# Designing a minibinder against a metagenomic coil-containing protein

The site on this coil-containing protein from metagenomes posed a mixed chemical problem. Its helices, strands and loops placed hydrophobic side chains close to charged ones, so a binder had to cover nonpolar surface without stranding charges away from water. All structures and binding effects described here were computed, not measured.

Target sequence: MAKLAIYYEQDDAGKDTGRVQVVDEDEDLVLETYDTETEAEAAMATIQAIDDRNAKIKAEYLEWEKACLANHKISQDDLRVYLANVVIL

Starting binder, 92 residues: SSSYLSESDLEEALEEIKEALEKLEKKVESFKKGGKPSKYILRNFKEKKELHSRTVNLIKFFSSGELSEEIKEIFIQIESIMNDLKIIEENQ

Computed backbone of the complex, before any changes:
């Protein structure tokens, strides 16, 4: 579960630079910095959609892993489901 | 589980996976030549690397007959990409 937020970049003196950050609050990580709030908001929506999809894929993967452990085997069809749902991008 | 796809759907998804892996290899090669991956890209690769590592361990533990050559080749390609991403991550 990813929590994304908009932050306004500040210089060393604590003064706003005019640039806008998309931040992953769970990792305390600035993902990217933009020149405008409009750009940052659009990027945040896109990143959030991708993160939601990846969270669903991870949940499906964990169920697949659980089934593999319970059945003591990996079938070729299960591996294909993994590849289709966990493709790196 | 209820996430299974039909055989024809799986074959189509597999071709999309191959295309996506080819694009990813190009991105990784650009990073080796001095390109700079964004923090968002690195974060996503970290999560996918974890899932890949878990799958490799399952395969080693539950080796059960032959995988198709197509799947074996994809697995080798993923391993190569994961190794390259590890190197790129260590250089950040």
């Amino acid at each position: 579960m990813a929590k994304l937020a908009i932050y306004y970049e500040q210089d060393d003196a604590g003064k706003d630079t005019g640039r806008v950050q998309v931040v992953d609050e769970d990792e305390d990580l600035v993902l990217e910095t933009y020149d405008t709030e409009t750009e940052a908001e659009a990027a945040m929506a896109t990143i959030q959609a991708i993160d939601d999809r990846n969270a669903k894929i991870k949940a499906e993967y964990l169920e697949w892993e659980k089934a593999c452990l319970a059945n003591h085997k990996i079938s070729q069809d299960d591996l294909r489901v993994y590849l289709a749902n966990v493709v790196i991008l | 589980s209820s996430s299974y796809l039909s055989e024809s759907d799986l074959e189509e998804a597999l071709e999309e996976i191959k295309e996506a892996l080819e694009k990813l290899e190009k991105k990784v090669e650009s990073f080796k030549k001095g390109g700079k991956p964004s923090k968002y890209i690195l974060r996503n690769f970290k999560e996918k690397k974890e899932l890949h590592s878990r799958t490799v361990n399952l395969i080693k533990f539950f080796s059960s007959g032959e995988l198709s050559e197509e799947i074996k080749e994809i697995f080798i390609q993923i391993e190569s990409i994961m190794n390259d991403l590890k190197i790129i991550e260590e250089n950040q």

The starting binder ran its second helix along the site, supported by its first and third. Each mutant was compared with the baseline, the best design up to that point. Target residues are labelled as such; all others belong to the binder.

## E47S

The E47S substitution was predicted to be neutral with respect to affinity. In helix 2, E47 had no steady target contact, and serine only grazed target N54. The hydrogen bond to target N54 passed from K48 to N44, part of a reshuffle with no apparent net benefit. The baseline stayed.

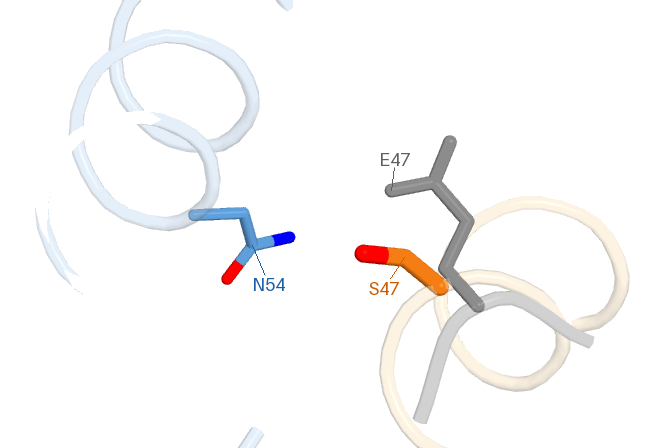
E47S beside target N54, with the old side chain gray, the new one orange and target residues blue. Each close-up shows one of several predicted models, with close polar atoms joined by dashes; the discussion ignores those that don't recur across predictions.

## R54L

What R54L did, in the model, was reduce binding sharply. R54 in helix 2 had lain against target Y61 and formed a salt bridge with target E65. Leucine offers a nonpolar surface but neither the reach nor the charge, which may explain why no reliable pose emerged. R54 was kept.

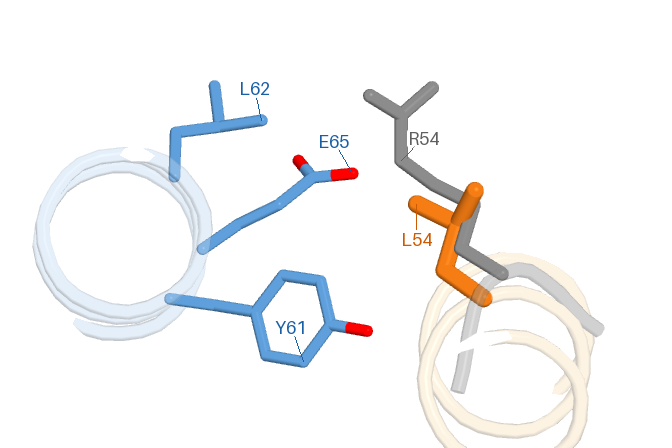
R54L with target Y61, L62 and E65.

## S64V

Predicted binding after S64V was on par with that of the baseline. This loop serine had only brushed target I74, whereas valine packed against it. I59 lost its own contact with target I74, so the change may simply have traded one hydrophobic contact for another. It was not retained.

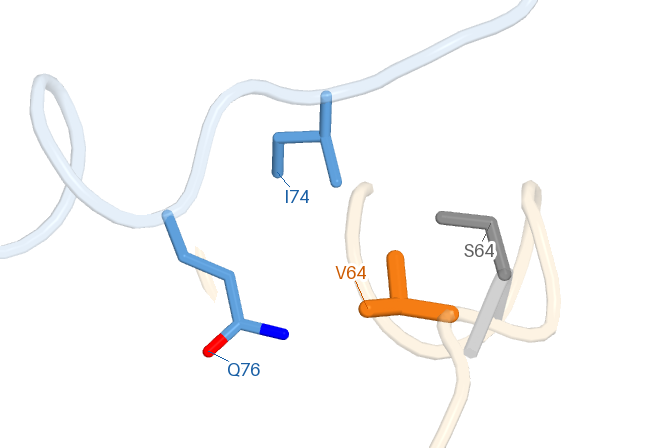
S64V with target I74 and Q76.

## F45W

The computed consequence of F45W was preserved binding. F45 in helix 2 had skimmed target L89, and the larger tryptophan found no steady partner. Extra aromatic bulk apparently added nothing here, and the baseline stood.

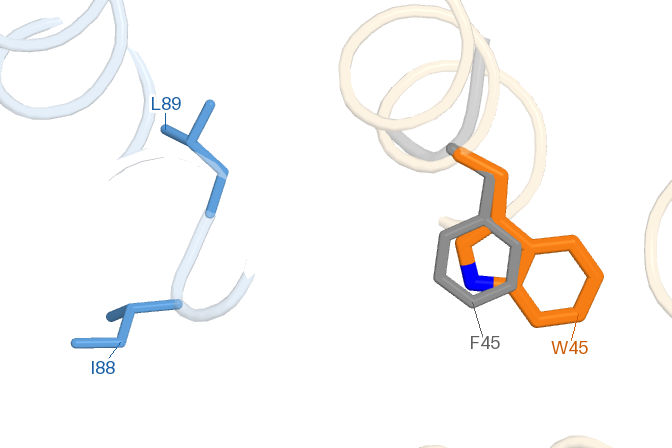
F45W with target I88 and L89.

## R43N

Put simply, R43N was expected to make the binder stick less tightly. From helix 2, R43 had formed salt bridges with target D24 and D51 while lying against target E27 and L31. Short, neutral asparagine seemed ill suited to this acidic patch, and the mutant could not be placed with confidence. Arginine stayed.

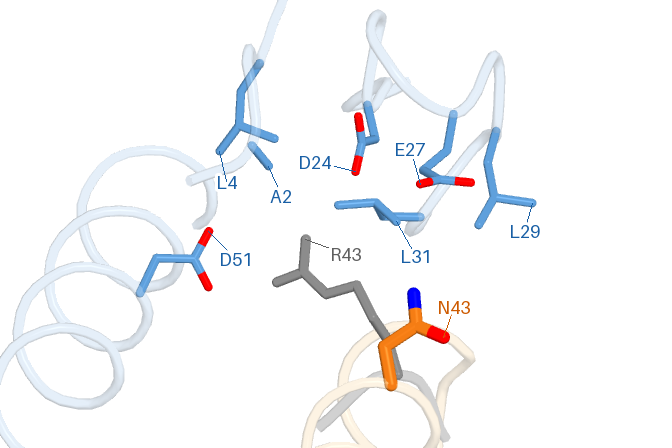
R43N with nearby target residues, including D24, E27, L31 and D51.

## L24Q + L58A

The modelled interface of L24Q + L58A was likely worse than the baseline's. L24 in helix 1 had rested on target L89, and L58 in helix 2 on target W64, E65 and L69. One leucine became polar and the other much smaller, and the pose became uncertain. Either could have been responsible, and both substitutions were dropped.

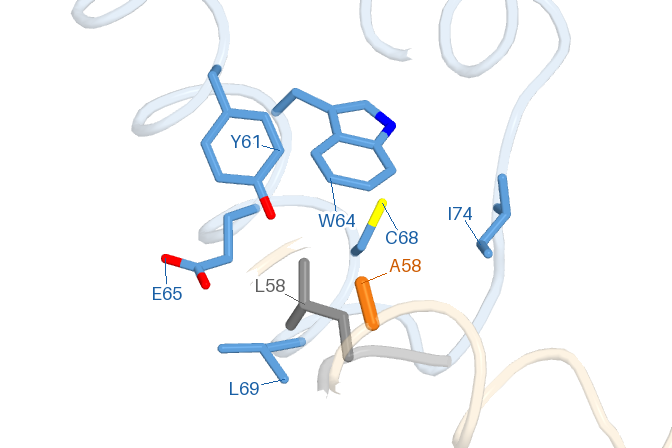
L58A with nearby target residues, including W64, E65 and L69.

## H52L + F62L

The H52L + F62L pair enhanced predicted affinity and became the baseline. In helix 2, H52 had grazed target Y82, while L52 lightly touched target L83 and V86. F62 had spread across target C68, L69, H72, K73 and I74; leucine kept only H72 and I74 of these.

The binder shifted, bringing L5 onto target I74, E16 onto target R80, and D9 into a backbone hydrogen bond with target Q76. This reseating may have mattered more than either local contact, but neither substitution could be credited alone.

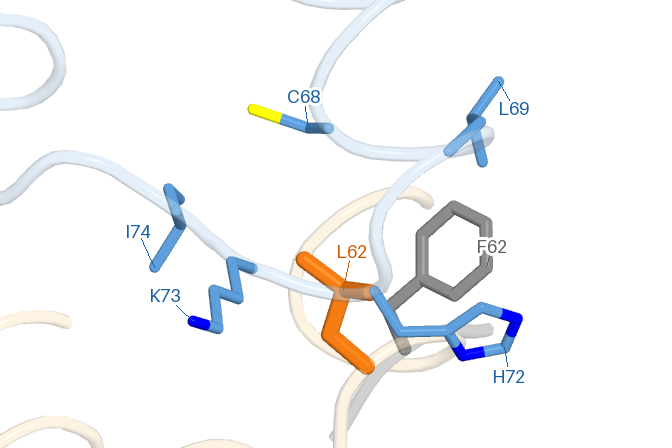
F62L with target C68, L69, H72, K73 and I74.

## R43N on the H52L + F62L baseline

In this setting, what R43N did was again to reduce predicted binding. The salt bridges to target D24 and D51 disappeared, and asparagine made no lasting contact. New hydrogen bonds from N44 to target N54 and from K48 to the backbone of target V86 apparently did not compensate. R43 remained.

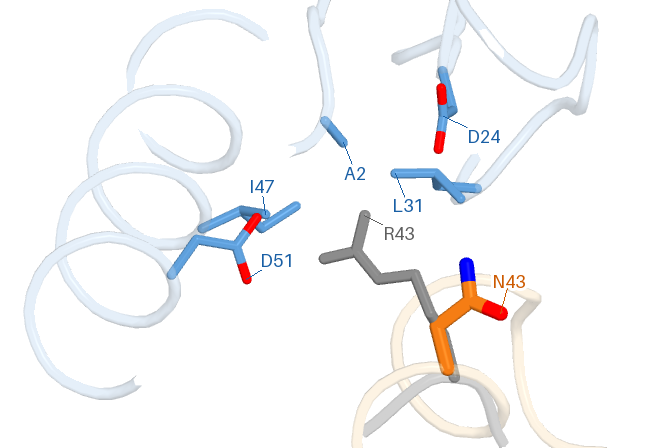
R43N with target A2, D24, L31, I47 and D51.

## I17L + K48F

Computed binding after I17L + K48F was worse than the baseline's. I17 in helix 1 had packed against target L83, while K48 in helix 2 had hydrogen-bonded to target N85 and touched target V86. In a shifted pose, both replacements met target V87. Phenylalanine cannot supply lysine's hydrogen bonds, a plausible cost, though the two effects were not separable. Neither was kept.

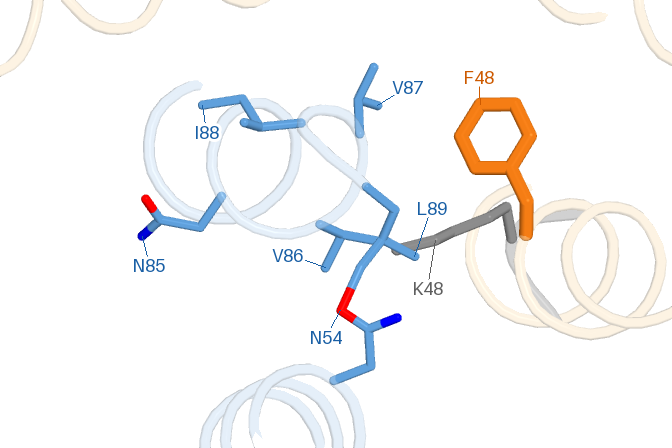
K48F with target N54 and the stretch from N85 to L89.

## Y40R

The predicted consequence of Y40R was strengthened binding. Y40 in helix 2 had packed against target L31 and I47. Arginine preserved both contacts and added a salt bridge to target E32, so its long stem and charged tip seemed to suit this partly greasy, partly acidic surface. Helix 1 also gained contacts, including A20 with target L83. Y40R joined the baseline.

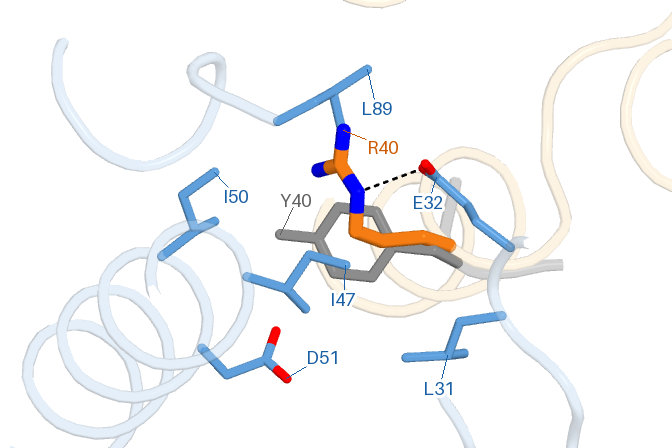
Y40R with nearby target residues, including L31, E32 and I47.

## T55S + F61S

Put simply, T55S + F61S made the modelled binder stick far less tightly. In helix 2, serine retained T55's hydrogen bonds to target Y61, but S61 lost the packing of F61 against target L69 and H72. The pose shifted, breaking D9's bond to target Q76 and E12's salt bridge to target R80. Lost nonpolar bulk at either position could have been the cause, and the pair was discarded.

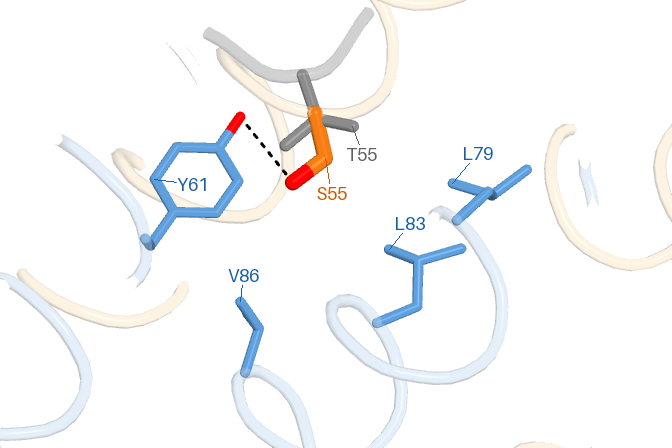
T55S with target Y61, L79, L83 and V86.

## I17L

With I17L alone, the computed interface was likely far worse than the baseline's. Leucine still met target L83, but the binder moved, and helix 1 lost the contacts of D9, E12 and A20 with target Q76, R80 and L83, respectively. Since the two side chains are isomers, isoleucine's branching may have helped seat this helix. I17 stayed.

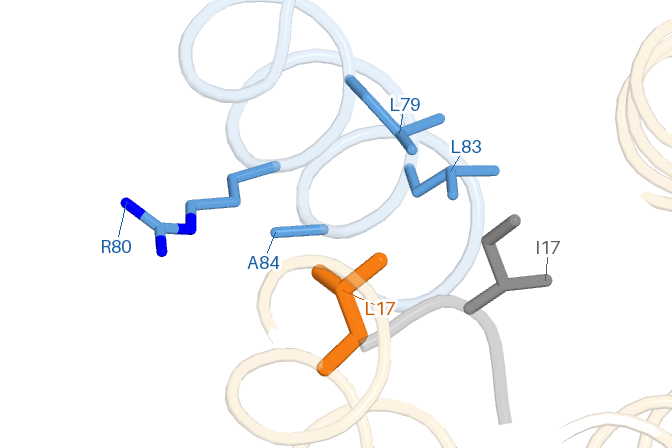
I17L with target L79, R80, L83 and A84, the old binder laid onto the new pose.

## S80L

The S80L substitution enhanced predicted affinity and was carried forward. Neither residue at this helix 3 position made steady contact with the target, and the only gain was Y4 against target H72. The contacts did not explain the result, although leucine's greater helix propensity might have steadied the binder.

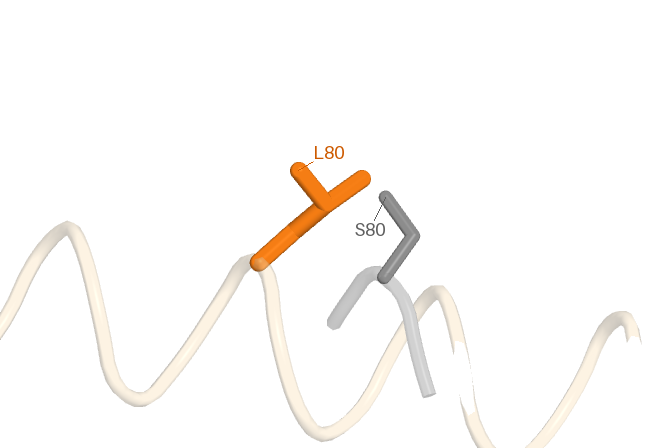
S80L, with the old binder laid onto the new pose and no target residue near enough to draw.

## L51H + F61K

What L51H + F61K did was reduce modelled binding severely. L51 in helix 2 had packed against target Y61 and V86; histidine kept the latter but exchanged the aromatic partner for target K58. K61 lost F61's contact with target L69, and the shifted binder gave up contacts with target H72, Q76 and R80. Either polar replacement might have disturbed the packing, and neither was adopted.

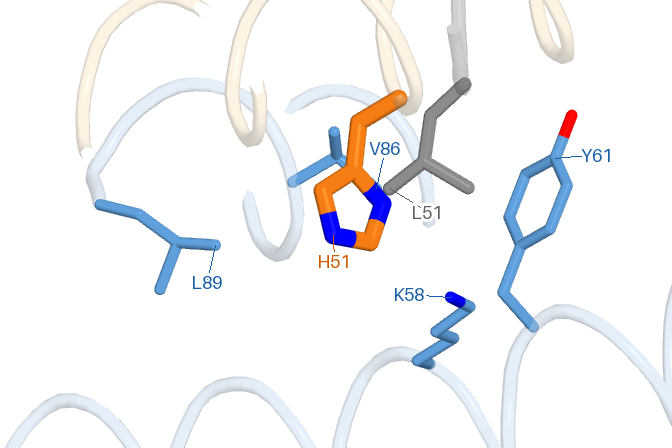
L51H with target K58, Y61, V86 and L89.

## L24V

Predicted binding after L24V was far worse than the baseline's. Valine kept the helix 1 leucine's contact with target V87 and added target V86, so the local contacts did not account for the loss. Elsewhere, K48 lost its hydrogen bond to target N54. A shorter side chain less suited to a helix may have altered the fit, and L24 was retained.

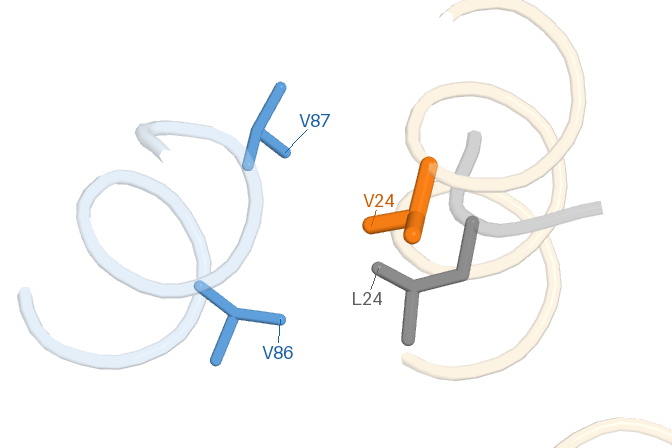
L24V with target V86 and V87.

## E70K

The expected consequence of E70K was weakened binding. Neither side chain engaged the target from this helix 3 position, yet the pose shifted and D9 and E12 both lost target Q76. The charge reversal presumably acted indirectly, by a route the contacts did not reveal. The baseline was unchanged.

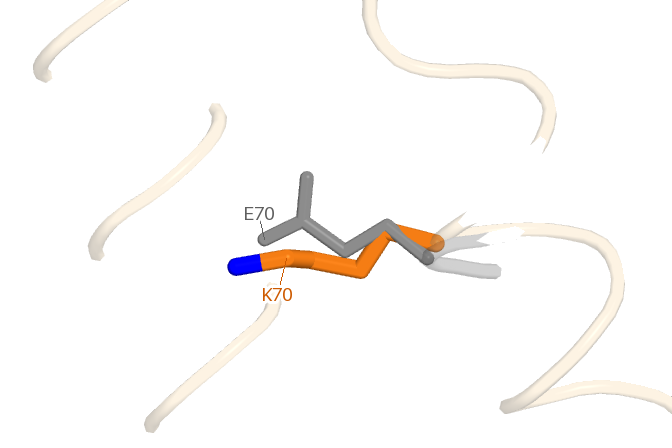
E70K, with no target residue near enough to draw.

## F61K + Q77N

Put simply, F61K + Q77N was predicted to leave the binder sticking about as before. This time lysine packed against target L69 as phenylalanine had, probably through its hydrocarbon stem, while position 77 in helix 3 stayed out of contact. That pointed to L51H as the likelier liability in L51H + F61K, although F61K was never tested alone. The baseline stood.

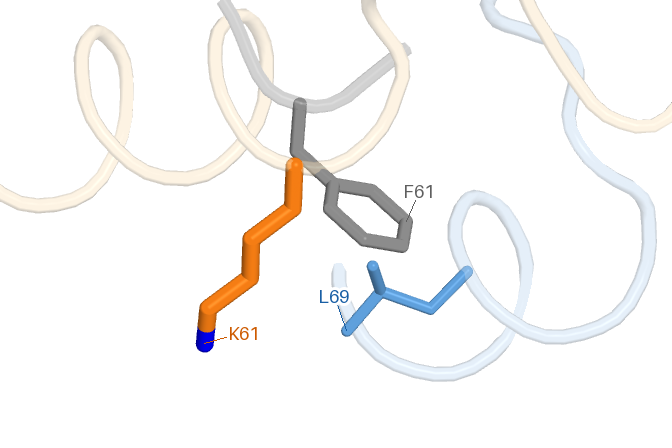
F61K with target L69.

## The resulting binder and what the site favors

The best design carried Y40R + H52L + F62L + S80L. It had a confidently modelled interface and was predicted to bind far better than the starting binder.

Final sequence: SSSYLSESDLEEALEEIKEALEKLEKKVESFKKGGKPSKRILRNFKEKKELLSRTVNLIKFLSSGELSEEIKEIFIQIELIMNDLKIIEENQ

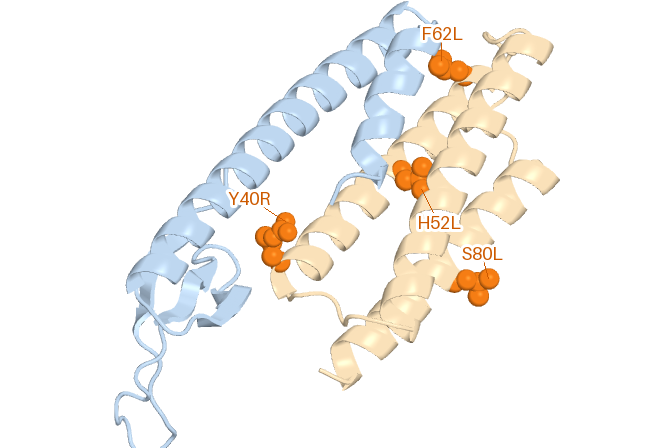
The final complex, with the target pale blue, the binder pale orange and the changed side chains as orange spheres.

The predictions favored long, positive side chains on helix 2 facing the target's acids: R43 against target D24 and D51, and R54 against target E65. Arginine was also preferred at position 40, over target L31 and I47, although its salt bridge to target E32 was absent from the final model.

The hydrophobic contacts appeared to depend on shape, favoring I17 against target L83 and L24 against target V87. Evidence from paired substitutions was less specific, but supported L51 against target Y61, L58 against target W64 and L69, and leucines at 52 and 62. It also supported keeping K48 as a hydrogen-bond donor near target N54 and N85. Position 61 seemed to need enough length to reach target L69, but not necessarily a ring.

The predictions argued against neutral replacements for R43 or R54, seemingly conservative swaps at 17 or 24, and lysine at 70. Several weaker mutants lost the helix 1 contacts with target Q76 or R80, which suggested protecting that end of the interface even when changing distant residues.